Shaping a minibinder for a Luteolibacter host attachment protein

The starting design is a 93-residue minibinder that lies mainly against helices of its target, a host attachment protein from Luteolibacter (possibly just one domain of it).

Target sequence: MRPLPSILVVADRGKVLAYLTGEDDVPRLHATTTFKEGTEKISDLVTDQAGAFPTPGGHGTSSAERLPLKEELEARCIRQIASMIEEWLAMPGVTSWGLCAPSQIHGAILEQVSRDTLERLSSKVKKDLVNASPAEVREAFGAPATVSSHS

Starting design: HDEELTRALRRAAARLLRAFEAAFAEALIAAHGGGDSPELRRLRRIDRRFERAYVQFKSDLRSPRSSERELLRRLYRVERVVRELERRLRRLQ

The two are predicted to dock like this:
Amino acid sequence: MRPLPSILVVADRGKVLAYLTGEDDVPRLHATTTFKEGTEKISDLVTDQAGAFPTPGGHGTSSAERLPLKEELEARCIRQIASMIEEWLAMPGVTSWGLCAPSQIHGAILEQVSRDTLERLSSKVKKDLVNASPAEVREAFGAPATVSSHS
Amino acid sequence: HDEELTRALRRAAARLLRAFEAAFAEALIAAHGGGDSPELRRLRRIDRRFERAYVQFKSDLRSPRSSERELLRRLYRVERVVRELERRLRRLQ
């Protein structure tokens, strides 16, 4: 049996949760932040504009060509997530962390954290579990069969 | 530094970061449209000023040499940039 990291971070493009683990390895929600309420509304306005103008005859697909703005907004959310992780790892009693996020987001977050923070990362889960229960989060991080089978 | 004060300052900075990013996203979308507008350039200058102030605050927070008063002064600088952005956002709306 492998002990859980001191803190479990679960994130996607606009939501991040942090769970502190205790001696009983039961994750307890410490923090939750949604970025998507503000950012998603702004992104929706941009998407609505694209959909309104070029809709007939396939022109509506050009809404995806606003990726430079949308990509910047997503990168800013990831920067915020990385900053929050740095904050949590500065808390007393937090020695290691695990990161659960979809593959692209997972990699992008790791690019933004400090080397010291990256060295303290002890578990990686490439799934979107921001709406999962604490039990599901624990299972994802506490299932060493995946790590043992493929590492 | 006092560990309790340090944690309070980190929380305050985190709140300022979230306020900045929310306002910046709104301002960026409002200014977006005509390509290289003067407002987009002003927003980029504000963004750079925020990043420098924020990074400096975080660096000073880790340093044992920084006084509590200096840390508060640094945090105030971060807050001033956020307020400037909020004023710009009002003009774009």

On the binder's first helix, R18 rests against target F35, while E21 forms a salt bridge with target R76 and touches Q80. Farther along, F24, L28, I29 and H32 cover the target's L69, E72, L73 and R76. From the second helix, R44, D47 and K58 pair with the target's E72, R76 and E87, respectively. All structures and outcomes here are computed, and none is confirmed by experiment.

1. Problem: What does A25S do to the binder's first helix? Solution: The candidate comes out far ahead of the start in the prediction and becomes the best design so far. A25 only grazes target L73, whereas serine also brushes R76 and Q80. The binder shifts, and its R15 gains a salt bridge with target E87. A small polar group may suit this partly polar spot, though such light contacts hardly explain so large a gain.

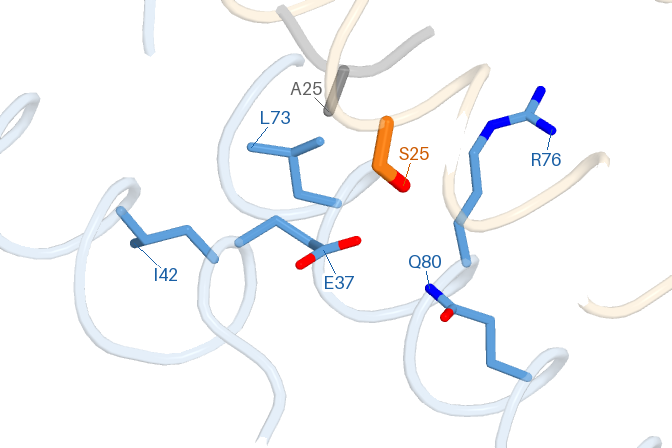
A25S is shown near target L73, R76 and Q80, with the old side chain gray, the new one orange and target residues blue. Each close-up shows one of several predicted models, with close polar atoms joined by dashes; only those that persist from model to model count as bonds in the text.

2. Problem: How does E21K + F24L compare with the best design so far? Solution: It falls far behind in the prediction, with no reliable placement on the target. Binder E21 had paired with target R76 and R79, and F24 had lain against R76. Lysine probably meets repulsion there and leucine offers less surface, but their effects cannot be separated.

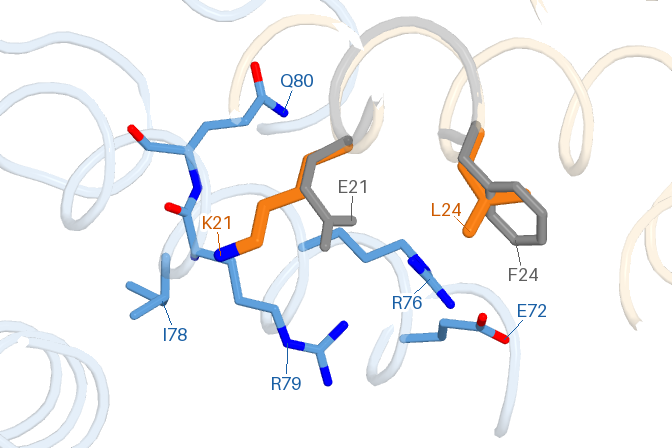
E21K + F24L is laid onto the earlier design's pose, near target R76, R79 and Q80.

3. Problem: What follows from E21T + L28I? Solution: The prediction puts this candidate far behind, and its position is uncertain. Threonine lacks the charge that binder E21 offers target R76 and R79. Isoleucine branches closer to the backbone than leucine, which might disturb binder position 28's fit against target E72 and L73.

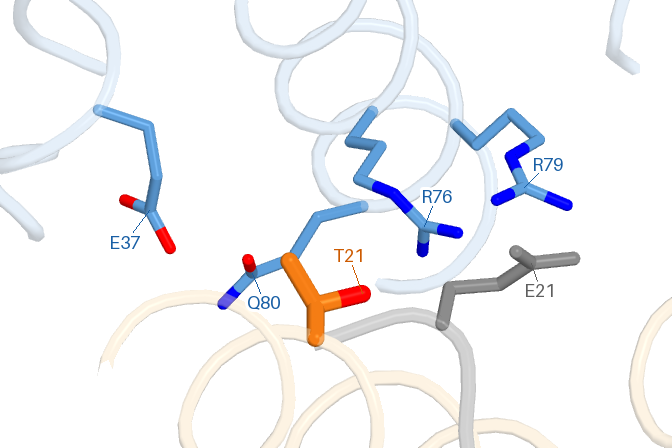
E21T is shown with target R76, R79 and Q80.

4. Problem: What happens with E21A + D47N, one change on each binder helix? Solution: The pair comes out far behind in the prediction, without a dependable binding arrangement. Both original side chains form salt bridges with target R76, and both replacements are neutral, which plausibly leaves that arginine without a partner.

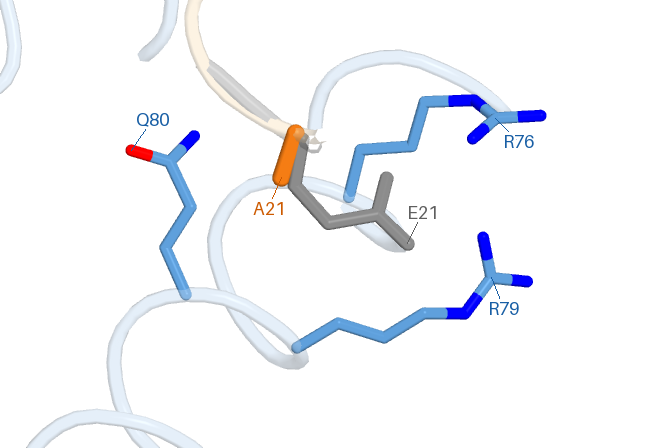
E21A is laid onto the earlier design's pose, beside target R76, R79 and Q80.

5. Problem: How does the first helix take R7L + L17F? Solution: This candidate comes out ahead in the prediction, and both changes are carried forward. Binder R7 only skims target A90, and leucine makes no lasting contact. At position 17, leucine touches target S83, while phenylalanine reaches R79 too. The binder shifts, and its R18 gains packing and a hydrogen bond with target S83. The ring's broader surface may help, but neither change is tested alone.

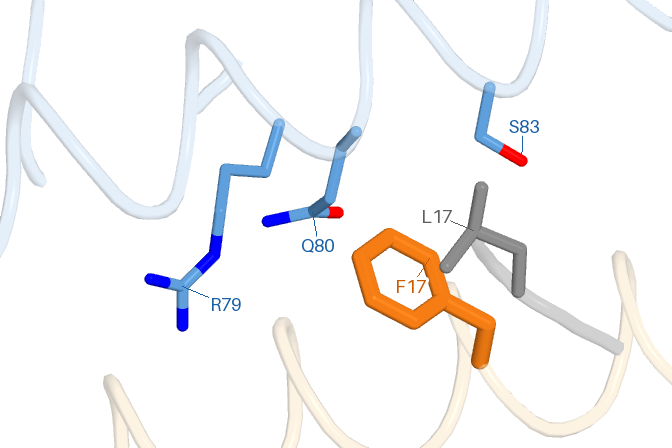
L17F is shown beside target R79, Q80 and S83.

6. Problem: What is the effect of F20A + R44I? Solution: It lands far behind in the prediction, and no trustworthy complex emerges. Binder F20 had only brushed target R76, while R44 had paired with target E72 despite the like charge of R76 nearby. Losing that salt bridge may matter, as may removing a large ring that could support the binder's fold.

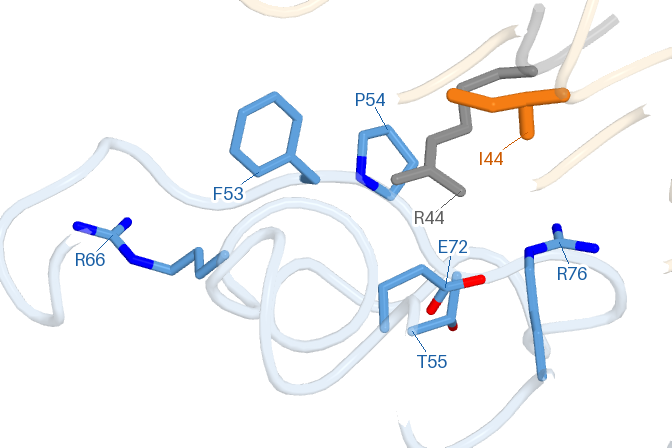
R44I is shown with target residues including R66, E72 and R76.

7. Problem: Where does E21M + D47E leave the design? Solution: It is far behind in the prediction, with no convincing fit. Methionine cannot replace binder E21's salt bridges to target R76 and R79. Binder D47 also pairs with R76, close to the target's negative E72. Glutamate keeps the charge but lengthens the reach, which could be awkward there.

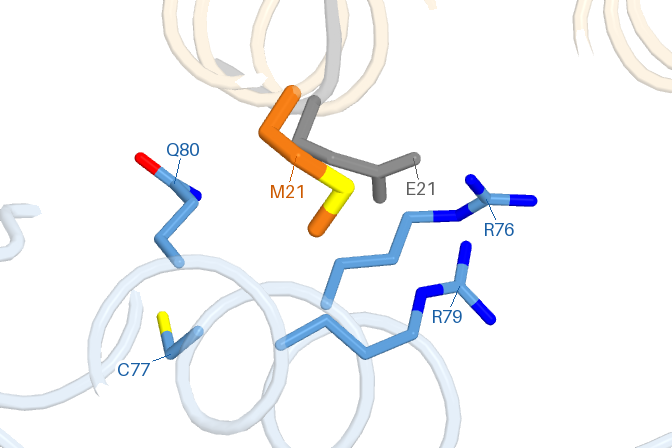
E21M is laid onto the earlier design's pose, near target R76, R79 and Q80.

8. Problem: How does R18Q + E21D fare? Solution: The candidate trails far behind in the prediction. Binder R18 had lain along target Q80, S83 and M84, with a hydrogen bond to S83 and a salt bridge to E87. Glutamine only touches M84 and hydrogen-bonds to E87. Aspartate at binder position 21 keeps the salt bridges to target R76 and R79, so suspicion falls on position 18, although the shorter acid may contribute.

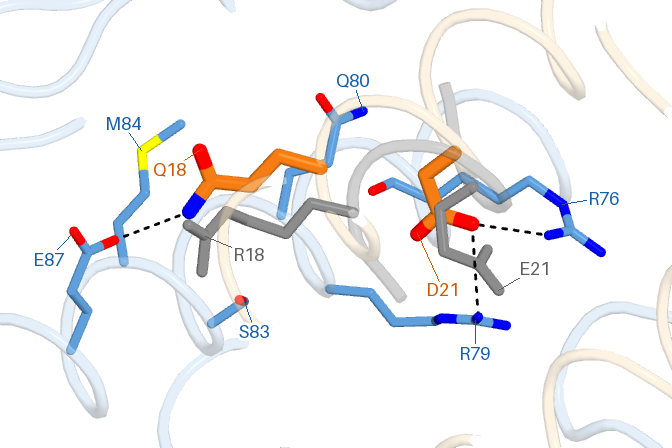
R18Q + E21D is shown with target R76, R79, Q80, S83, M84 and E87.

9. Problem: What does R18V do by itself? Solution: This single change comes out far behind in the prediction. Of the arginine's contacts, valine keeps only target M84. The binder shifts and its A14 meets target E87, evidently without compensating. Since glutamine also accompanies a setback, position 18 seems to need arginine's length, its charge or both.

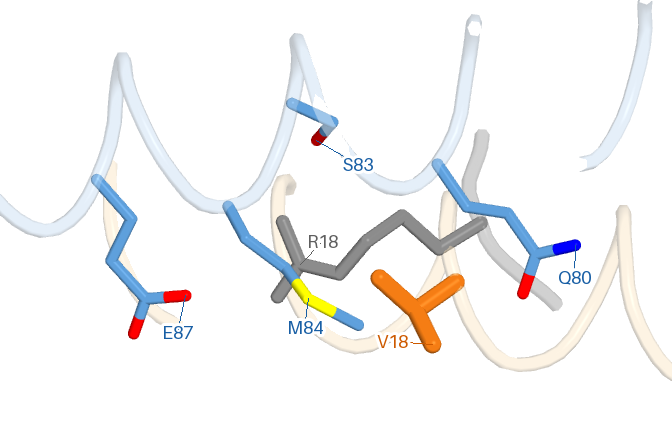
R18V is shown near target Q80, S83, M84 and E87.

10. Problem: What comes of F17Y + H32I? Solution: In the prediction, it comes out behind. Tyrosine at binder position 17 keeps target S83 but trades R79 for Q80. Isoleucine at 32 keeps target L69 but loses histidine's contact with V46. As the binder moves, its R18 lets go of target S83 and E87, and its R10 pairs with E87 instead. Either change could be responsible.

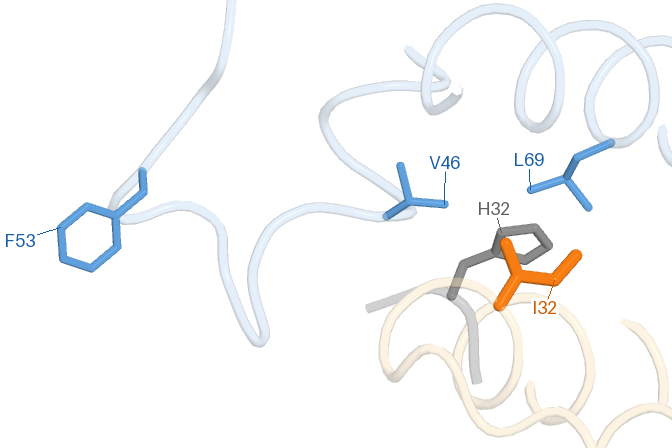
H32I is shown with target V46, F53 and L69.

11. Problem: Does L40H, on the second helix, make a difference? Solution: It comes out about level in the prediction and is not kept. Neither leucine nor histidine touches the target consistently, which probably explains the tolerance. Binder H32 loses its contact with target L69 at no apparent cost.

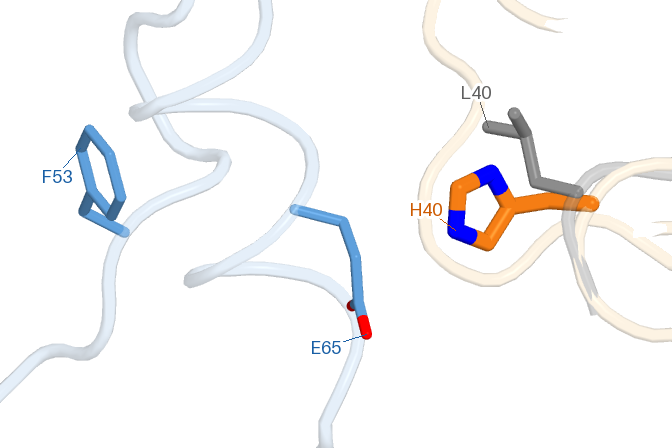
L40H is shown with target F53 and E65.

12. Problem: What does E21R + R41M bring? Solution: The prediction leaves it far behind and cannot settle its placement. Binder R41 had no regular contact with the target. The likelier cause is position 21, where a positive side chain replaces the acidic partner of target R76 and R79.

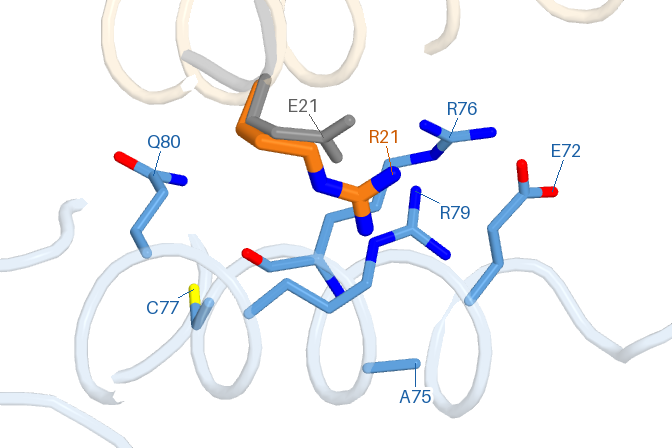
E21R is laid onto the earlier design's pose, near target R76, R79 and Q80.

13. Problem: How does E21A + L40A turn out? Solution: This pair finishes far behind in the prediction. Alanine at binder position 21 still touches target Q80 but loses the salt bridges to R76 and R79, while position 40 stays out of steady contact. The binder shifts, and its R18 leaves target S83. Because position 40 tolerates histidine, the missing acid is the more plausible cause.

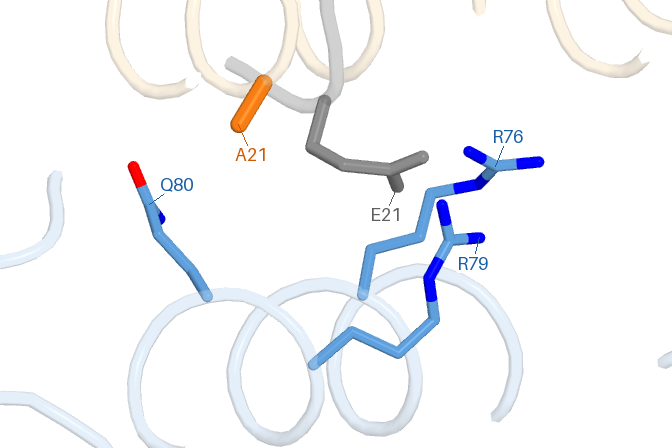
E21A is shown beside target R76, R79 and Q80.

14. Problem: What results from A22L + L40I? Solution: The candidate ends up far behind in the prediction. Binder A22 had lightly touched target Q80, but leucine makes no stable contact, and neither residue at position 40 does. The binder moves, and its R18 loses target S83 and M84. Extra bulk at 22 may force that movement, although this is not isolated.

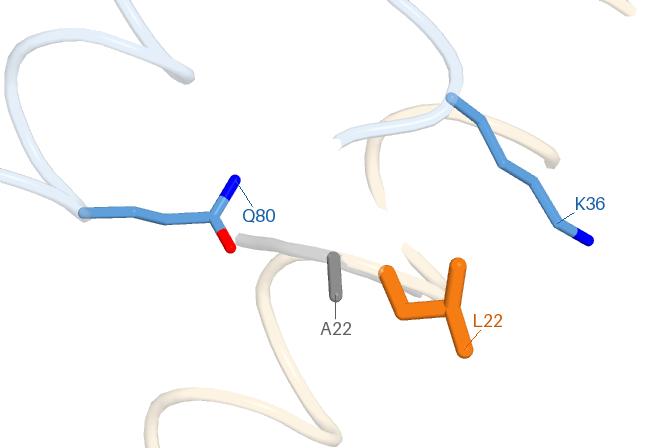
A22L is shown with target K36 and Q80.

15. Problem: How does L7N + F17V compare? Solution: It comes out ahead in the prediction, and both changes stay. Asparagine at binder position 7 rests against target A90, where leucine had no steady contact. Valine at 17 keeps target S83 but gives up R79. Binder R10 gains a salt bridge with target D116, and binder R11 touches target A90 and hydrogen-bonds to its backbone. These gains near the start of the helix may outweigh binder R18's lost links to target S83 and E87.

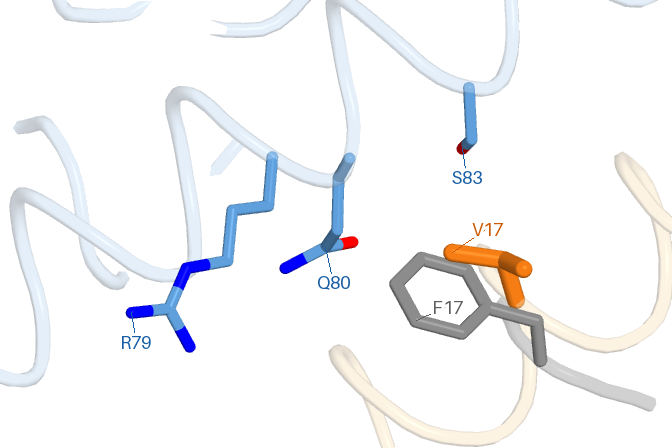
F17V is shown near target R79, Q80 and S83.

The best design overall carries R7N + L17V + A25S. It comes out far ahead of the start in the prediction, with a confidently modelled interface.

Final design: HDEELTNALRRAAARLVRAFEAAFSEALIAAHGGGDSPELRRLRRIDRRFERAYVQFKSDLRSPRSSERELLRRLYRVERVVRELERRLRRLQ

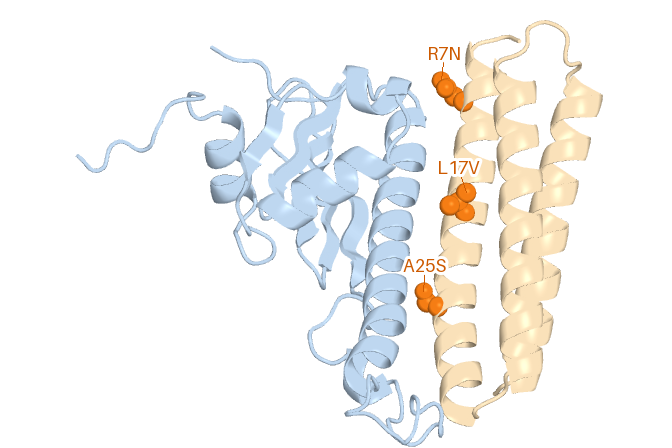
The whole final complex shows the target in pale blue, the binder in pale orange and the side chains that differ from the start as orange spheres.

The predictions favor an acidic binder face opposite target R76 and R79, supplied by E21 and, for R76, D47, with binder R44 pairing with target E72. Every candidate that replaces E21 falls far behind, though always alongside another change. They also favor arginine at binder position 18, which finally touches target M84 and hydrogen-bonds to T33, and serine over alanine at 25.

At one end of the modelled interface, the binder's bulky F24, L28, I29 and H32 cover the target's L45, L69, E72, L73 and R76. At the other, binder N7 and R11 meet target A90, while binder R10 and R15 pair with target D116 and E87. Binder position 17 lies against target S83 and needs no ring when combined with N7. The predictions argue against neutral or positive residues at binder position 21, shorter uncharged ones at 18 and, more tentatively, added bulk at 22 or loss of the charges at 44 and 47.